Design review of an antibody Fv against an Acinetobacter DUF1569 domain-containing protein

Target sequence: MQDMTSIQNLAQFKQFLMAQQGKTAQTLHWTLAQICEHCAQTILCSMQGYPTLKPLWFRHSIGALILKIFLFRGKMSHNLQAPLVGAKPIEINAQSAIDVLLQSIAQFQSYQGMLQPHFIFGQMSHADYDRYFTLHLKDHFSEVQFCN

Starting Fv, with each chain numbered sequentially: VH: EVQLQESGPSLVKPSQTLSLTCSVTGDSVTSDYWSWIRKFPGNKLEYMGYIDYDGGTFYHPSLKSRISITRDTSKNQYYLQLNSVTTEDTATYYCASDDDGVWGAGTTVTVSS VL: DIVLTQSPATLSVTPGDSVSLSCRASQSVLKRLHWYQQKSHESPRLLIKYGDVLNSGIPSRFSGSGSGTDFTLSINSVETEDFGMYFCQQDVFAPYTFGGGTKLEIK

A model of the two together, with the target as the first chain:
């Protein structure tokens, strides 16, 4: 089992994922494909927009506070079986679920446009999104064990 | 094998509520995303919404104020309710399993005085 | 809303021809692009899911390719039972949307 504790940003998480290509995976709840699809959707929405947003007052108050706590702790815990509202993470039947996620990370890393507000946390910088996505990925992948 | 069958009225008057039932056999109504889709004259398809395995729903934004999708797990059925219909709601209505891609035979509903 | 643009609108072919149908999305749908066939007087039938996965019971002459915004349905050696309407559909983000369809008809 690889240790994700040293992973601090998306570039490092991308390297971790690339090392897992060709391995099988065991998961607790969602399949690897579902986890990768959900995480890819979350990343894509930062560029294309989230389909359903929490009210502005929530995003500027409760949501912003929660994000600050996650970023300060450097650790995130959330409901790992909660899909994005209006974006269901049903099974990807592609042969390499990791490739879909890698593509979304690469697209985000090279993105130069206007970032869209997060549905809970509101407007975030590219750097804050990178940190958030890293924590979000690590939390979801805590349920994944790669095997040879 | 999953089978779906729509039932309900074929004619509804404007301003009334359209109510349809989907009977599911071969799988549990709690094991998939169960959807309603309609096909307008002219072959345009519209995804109306779904009910998921936990009973959560999502609706097409244009229908959000007048649509309701519900289920009865003891009967293994789920339902469409569309309020305040107009002639523009005339269509063939399908229920479907999103994961399996299996659709019912469809039921044509005409909205007319 | 994610707009799916199918081309061509109509494709006239002779049985035995091989064809490709295009579906182009206005923004990335990852691999959540599905292809349906609907023949006259029948309900839609799922052919290809997730861009390139052949659905169970579908003949191997059907195949799909693509990711992101550009998707293709291919039929190798069209048979007479293949004539009808073909739709693409995305279900990555609501409102889920369908393409306008491609009619495959006999020449």
């Amino acid at each position: 089992m690889q240790d994700m504790t040293s992973i601090q940003n998306l570039a490092q998480f991308k390297q971790f994922l690339m090392a897992q290509q060709g391995k099988t995976a065991q998961t607790l709840h969602w399949t690897l494909a579902q986890i990768c699809e959900h995480c890819a959707q979350t990343i894509l929405c930062s560029m294309q927009g989230y389909p359903t947003l929490k009210p502005l007052w929530f995003r500027h108050s409760i949501g912003a506070l929660i994000l600050k706590i996650f970023l300060f702790r450097g650790k995130m815990s959330h409901n790992l079986q909660a899909p994005l509202v209006g974006a269901k993470p049903i099974e990807i039947n592609a042969q390499s679920a990791i490739d879909v996620l890698l593509q979304s990370i690469a697209q985000f890393q090279s993105y130069q446009g206007m970032l869209q507000p997060h549905f809970i946390f509101g407007q975030m910088s590219h750097a804050d999104y990178d940190r958030y996505f890293t924590l979000h990925l690590k939390d979801h992948f805590s349920e994944v064990q790669f095997c040879n | 094998e999953v089978q779906l069958q729509e039932s309900g009225p074929s004619l509804v008057k404007p301003s009334q509520t359209l109510s349809l039932t989907c009977s599911v056999t071969g799988d549990s109504v709690t094991s998939d995303y169960w959807s309603w889709i309609r096909k307008f004259p002219g072959n345009k398809l519209e995804y109306m919404g779904y009910i998921d395995y936990d009973g959560g729903t999502f609706y097409h934004p244009s229908l959000k104020s007048r649509i309701s999708i519900t289920r009865d797990t003891s009967k293994n059925q789920y339902y469409l309710q569309l309020n305040s219909v107009t002639t523009e709601d005339t269509a063939t209505y399908y229920c479907a399993s999103d994961d399996d891609g299996v659709w019912g035979a469809g039921t044509t509903v005409t909205v007319s005085s | 809303d994610i707009v799916l643009t199918q081309s061509p609108a109509t494709l006239s072919v002779t049985p035995g021809d091989s064809v490709s149908l295009s579906c182009r999305a206005s923004q990335s749908v990852l691999k959540r692009l599905h292809w349906y066939q609907q023949k006259s007087h029948e309900s839609p039938r799922l052919l290809i899911k997730y861009g390139d996965v052949l659905n169970s019971g579908i003949p191997s002459r059907f195949s799909g390719s693509g990711s992101g915004t550009d998707f293709t349905l291919s039929i190798n050696s069209v048979e007479t039972e293949d004539f009808g309407m073909y739709f693409c559909q995305q279900d990555v983000f609501a409102p889920y949307t369908f393409g306008g369809g491609t009619k495959l008809e006999i020449k």

All structures and binding effects here were model predictions, and experiments might show otherwise.

The first variant combined light-chain Val92→Ala and Ala94→Glu, and the predicted effect on binding was strongly positive. The starting Fv had no reliable placement on the target, whereas this one settled with Ala92 grazing target Val85 and Glu94 grazing target Gly86. Such faint contacts did not explain the gain. Both mutations entered the running best.

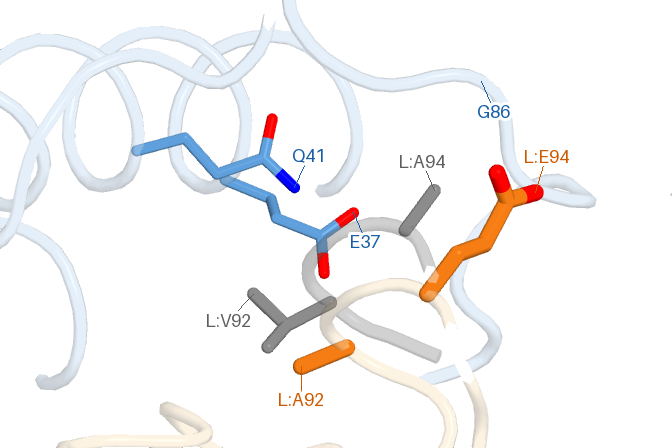
Light-chain Val92→Ala and Ala94→Glu with target Glu37, Gln41 and Gly86; close-ups show old side chains gray, new ones orange and target residues blue. The close-ups each come from a single predicted structure, whose polar contacts are dashed; only those that persist from model to model count as bonds in the text.

Light-chain Leu30→Phe and Glu94→Gln were examined together, and predicted binding was greatly diminished. Leu30, in CDR-L1, had rested against target Ala40, Gln41, Leu44 and Val100, a largely nonpolar helical patch. The variant could not be placed reliably. A ring may have crowded that patch, but the lost charge at 94 could also have mattered.

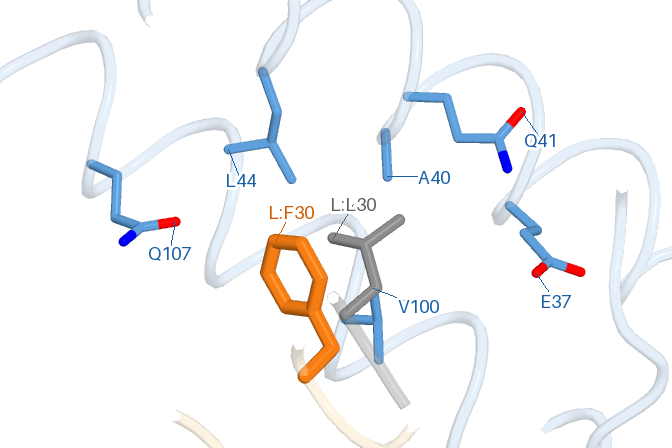
Light-chain Leu30→Phe with target Ala40, Gln41, Leu44 and Val100.

Heavy-chain Phe58→Tyr with light-chain Leu30→Ile and Phe93→Met sharply lowered predicted affinity. Phe58 had made no lasting target contact, while Phe93, in CDR-L3, had covered target Leu44, Cys45 and Val85. Although each mutation was fairly conservative, no dependable pose survived, and the cause could not be singled out.

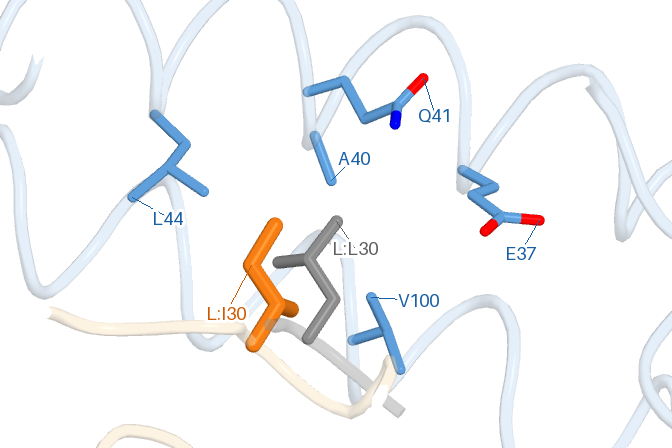
Light-chain Leu30→Ile with target Ala40, Gln41, Leu44 and Val100.

Next to the running best, the variant with light-chain Leu30→Ile alone was predicted to bind worse. Isoleucine kept leucine's partners, but light-chain Phe93 lost touch with target Leu44. Branching closer to the backbone may have shifted the neighboring loop.

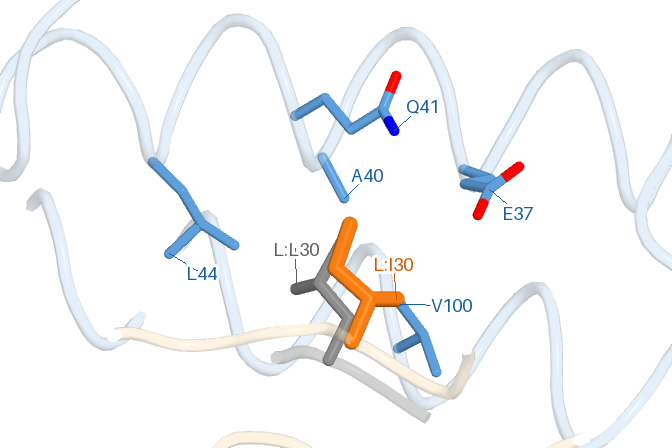
Light-chain Leu30→Ile with target Glu37, Ala40, Gln41, Leu44 and Val100.

Light-chain Gln27→Tyr and Tyr50→His together cut predicted binding steeply. Gln27 had lain against target Gln48, and Tyr50, in CDR-L2, along the target loop at Ile90, Glu91 and Ile92. The pose became uncertain. Histidine's smaller, more polar ring may have covered those isoleucines poorly, though it was not tested alone.

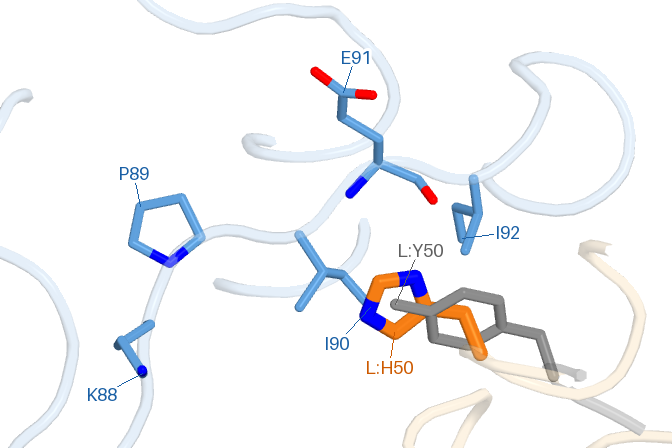
Light-chain Tyr50→His with target Ile90, Glu91 and Ile92.

Judged against the running best, a variant with heavy-chain Tyr33→Glu and Asp98→Asn plus light-chain Phe93→Met had a far looser predicted hold. Tyr33 had leaned on target Lys88, and Asp98 had engaged that lysine through a backbone hydrogen bond. No credible pose remained. Disturbing both lysine partners was a plausible cause, inseparable from the change at 93.

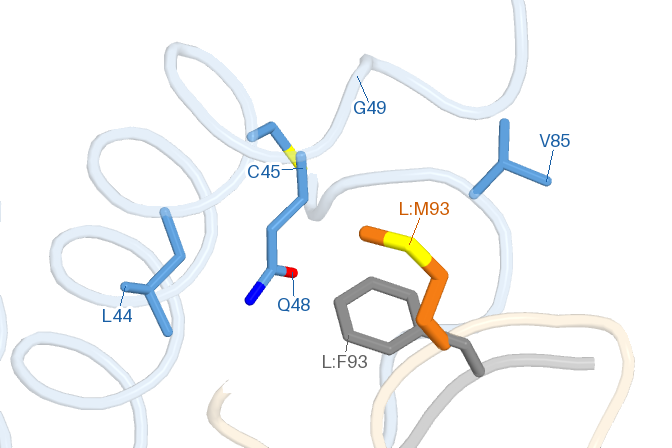
Light-chain Phe93→Met with target Leu44, Cys45 and Val85.

The predicted effect of heavy-chain Tyr33→Ile with light-chain Leu30→Tyr and Tyr50→Ile was strongly negative. The variant removed the rings beside target Lys88 and Ile90, and brought a bulky, hydroxyl-bearing one to the Leu44 patch. Any of these could have accounted for its lack of a settled pose.

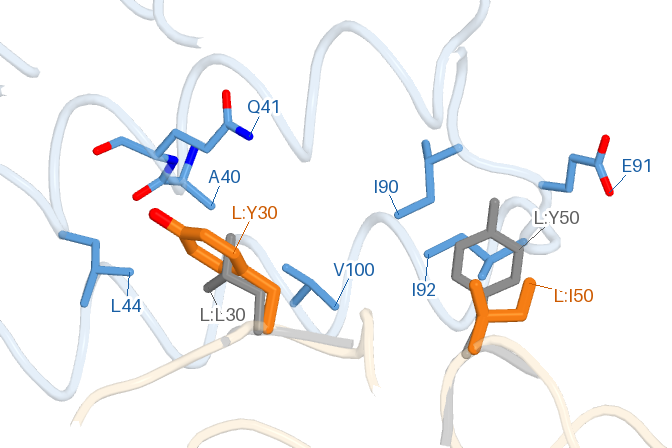
Light-chain Leu30→Tyr and Tyr50→Ile, overlaid on the earlier pose, with target Leu44, Ile90, Ile92 and Val100.

When light-chain Gln27→His and Leu30→Glu were examined, predicted binding was much diminished, and the placement was again unreliable. A carboxylate would be costly to bury against target Leu44 and Val100, particularly near target Glu37, although altering the contact with target Gln48 may have contributed.

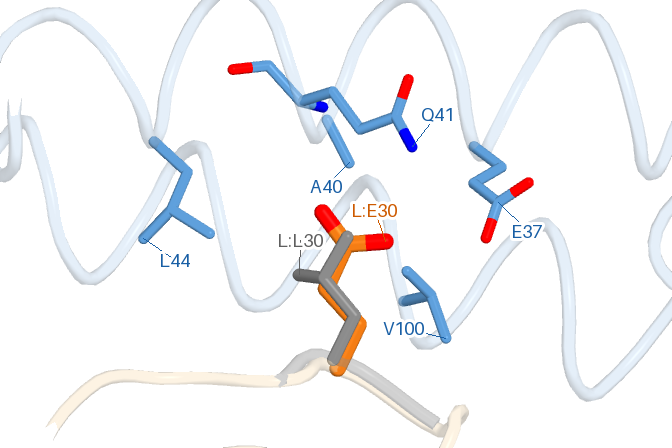
Light-chain Leu30→Glu, overlaid on the earlier pose, with target Glu37, Leu44 and Val100.

Heavy-chain Tyr33→Ile and Asp99→Tyr lowered predicted affinity. Ile33 still met target Lys88 and added Ala87. Tyr99, in CDR-H3, lay against target Lys88 and Pro89, but gave up aspartate's salt bridge to the lysine. Light-chain Phe93 also traded target Val85 for Gln41. The new packing apparently did not repay these losses.

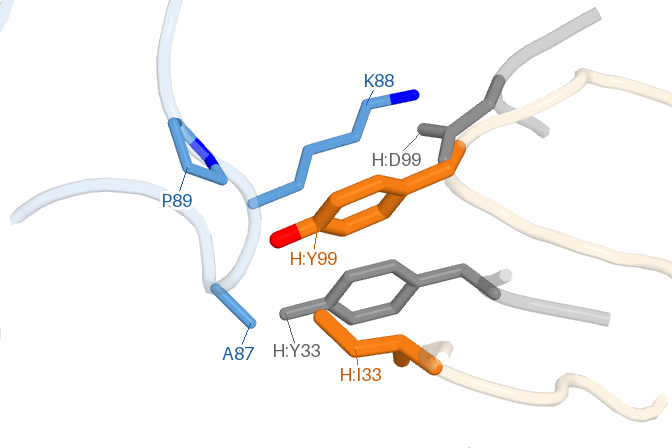
Heavy-chain Tyr33→Ile and Asp99→Tyr with target Ala87, Lys88 and Pro89.

Compared with the running best, the light-chain Tyr50→Asp variant bound far worse in the model. Aspartate reached only target Ile92, giving up Ile90 and Glu91, and light-chain Phe93 lost target Val85. A short acid probably could not replace a broad ring, especially beside a glutamate.

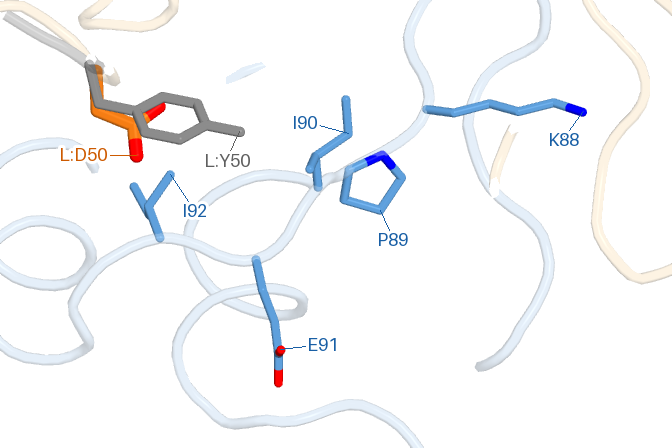
Light-chain Tyr50→Asp with target Ile90, Glu91 and Ile92.

Light-chain Gln27→Lys with Ser28→Thr reduced predicted binding. Lys27 stayed against target Gln48 and Thr28 against target Leu44, but the backbone hydrogen bond linking Ser28 to Gln48 disappeared, as did light-chain Phe93's contact with Leu44. This stretch of CDR-L1 seemed sensitive to small shifts.

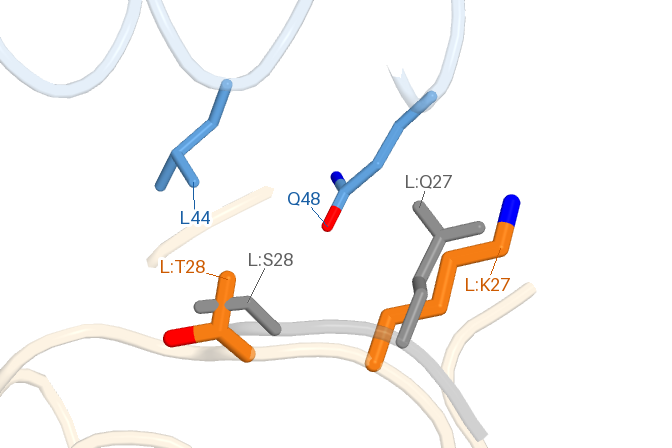
Light-chain Gln27→Lys and Ser28→Thr with target Leu44 and Gln48.

With heavy-chain Tyr33→Trp and light-chain Leu30→Trp and Arg32→Asn, the modelled hold was far looser than that of the running best. Arg32 had formed a salt bridge with target Glu37, touched Ile90 and hydrogen-bonded to the Lys88 backbone. Short, neutral asparagine was unlikely to do all that, and the tryptophans added bulk. No trustworthy pose emerged to separate these explanations.

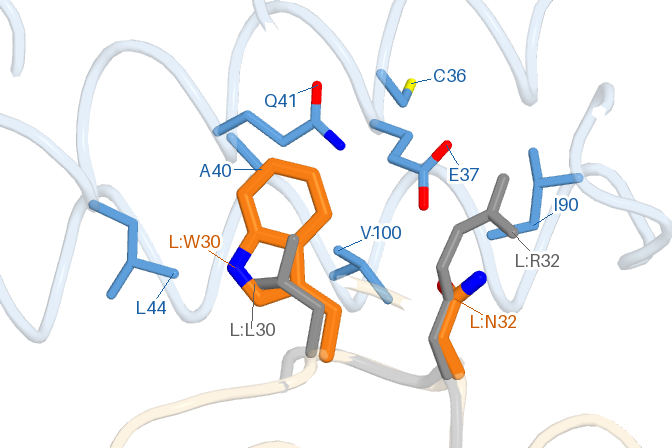
Light-chain Leu30→Trp and Arg32→Asn, overlaid on the earlier pose, with target Glu37, Leu44, Ile90 and Val100.

The effect of light-chain Leu30→Ile, Phe93→Met and Pro95→Gln on predicted binding was positive. Ile30 retained leucine's contacts. Flexible Met93 kept target Val85 and exchanged Leu44 and Cys45 for Gln41 and Pro51. Position 95 had no persistent contact before or after. Since the other two mutations had fared badly alongside heavy-chain Phe58→Tyr, removing proline might have let CDR-L3 accommodate them, but that was not isolated. All three were carried forward.

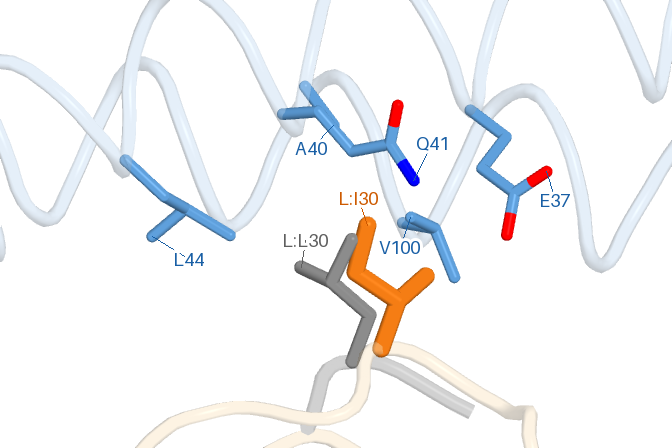
Light-chain Leu30→Ile with target Ala40, Gln41, Leu44 and Val100.

Light-chain Ala92→Phe was examined next, and it enhanced predicted binding. Alanine had no stable contact in the running best, whereas the ring reached target Gln41, probably filling unused space. Light-chain Ile30 left target Ala40, Gln41 and Leu44 for Glu37, while light-chain Lys31 gained target Ser96 and Met93 gained target Cys45. This variant became the running best.

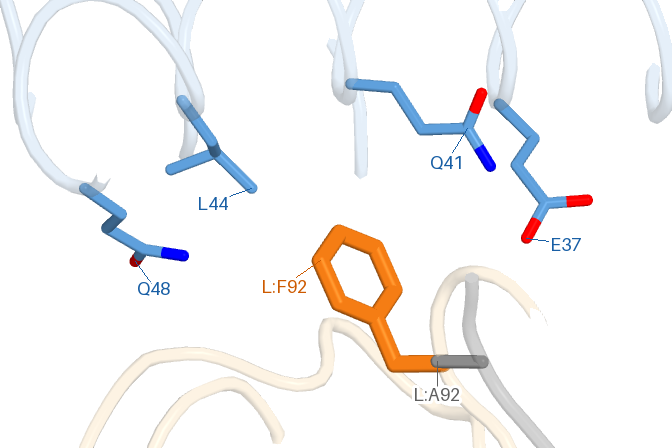
Light-chain Ala92→Phe with target Glu37, Gln41, Leu44 and Gln48.

Light-chain Tyr50→Lys lowered predicted affinity substantially. Lysine still touched target Ile90 and Ile92, but lost tyrosine's contact with Glu91, including a hydrogen bond to its backbone. Nearby, light-chain Ile30 swapped target Glu37 for Leu44, and Lys31 left target Ser96. With both charges failing at 50, the site appeared to need tyrosine's shape and hydroxyl.

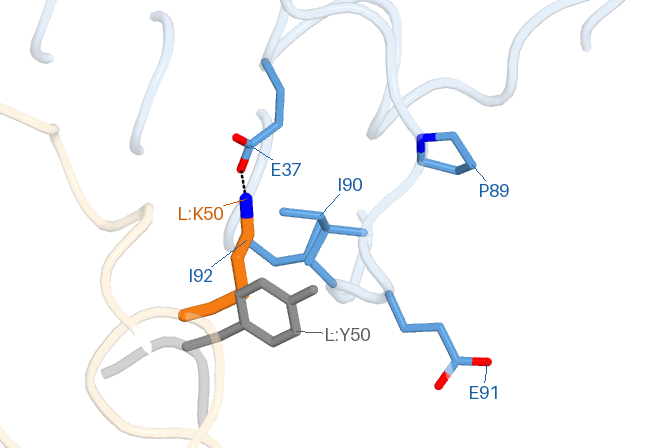
Light-chain Tyr50→Lys with target Ile90, Glu91 and Ile92.

Next to the running best, the heavy-chain Asp99→Lys variant was predicted to bind about equally well. Asp99 now sat near the like charge of target Glu91. Lysine removed that pairing but found no steady partner, suggesting that the repulsion had cost little. The mutation was not kept.

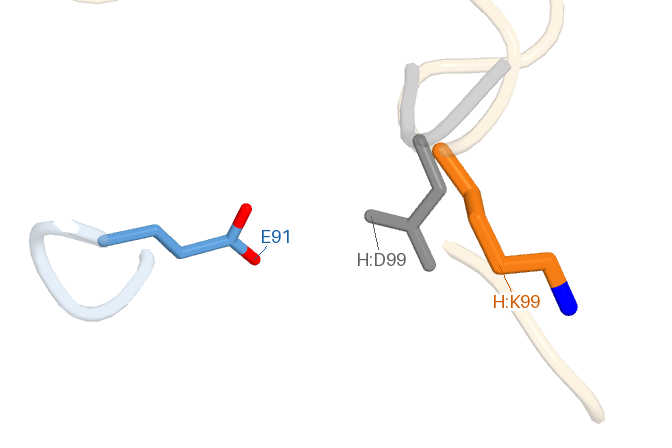
Heavy-chain Asp99→Lys with target Glu91.

The best design overall carried light-chain Leu30→Ile, Val92→Phe, Phe93→Met, Ala94→Glu and Pro95→Gln. It had a confidently modelled interface and was predicted to bind far better than the start.

Final sequence: VH: EVQLQESGPSLVKPSQTLSLTCSVTGDSVTSDYWSWIRKFPGNKLEYMGYIDYDGGTFYHPSLKSRISITRDTSKNQYYLQLNSVTTEDTATYYCASDDDGVWGAGTTVTVSS VL: DIVLTQSPATLSVTPGDSVSLSCRASQSVIKRLHWYQQKSHESPRLLIKYGDVLNSGIPSRFSGSGSGTDFTLSINSVETEDFGMYFCQQDFMEQYTFGGGTKLEIK

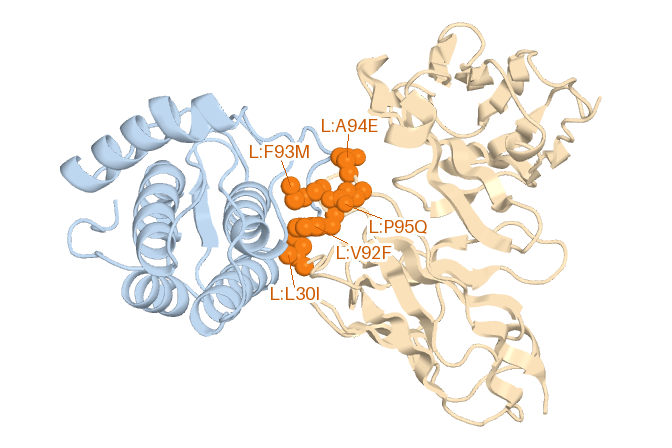
The final complex, with the target pale blue, the binder pale orange and side chains differing from the start as orange spheres.

On the target's helices, the predictions favored an aliphatic residue at light-chain 30 against Val100, a ring at light-chain 92 against Gln41, and methionine at light-chain 93, alongside Gln95, spanning Cys45, Pro51, Leu84 and Val85. Light-chain Gln27 and Ser28 held target Gln48, while light-chain Lys31 met target Ser96 and Val100, and framework Ser67 hydrogen-bonded to target Gln103.

Along the target loop, they favored tyrosine at light-chain 50 over Ile90 to Ile92, and polar partners for Lys88. Heavy-chain Asp98 formed a salt bridge to that lysine, heavy-chain Tyr33 lay against it, and light-chain Glu94 and Arg32 bonded to its backbone, with the arginine also pairing with target Glu37.

The clearest thing to avoid was a charged replacement for light-chain Tyr50. Rings or an acid at light-chain 30, and loss of light-chain Arg32, were also disfavored, though only tested in combinations. Context mattered too, since light-chain Ile30 weakened predicted binding alone yet belonged to the best design.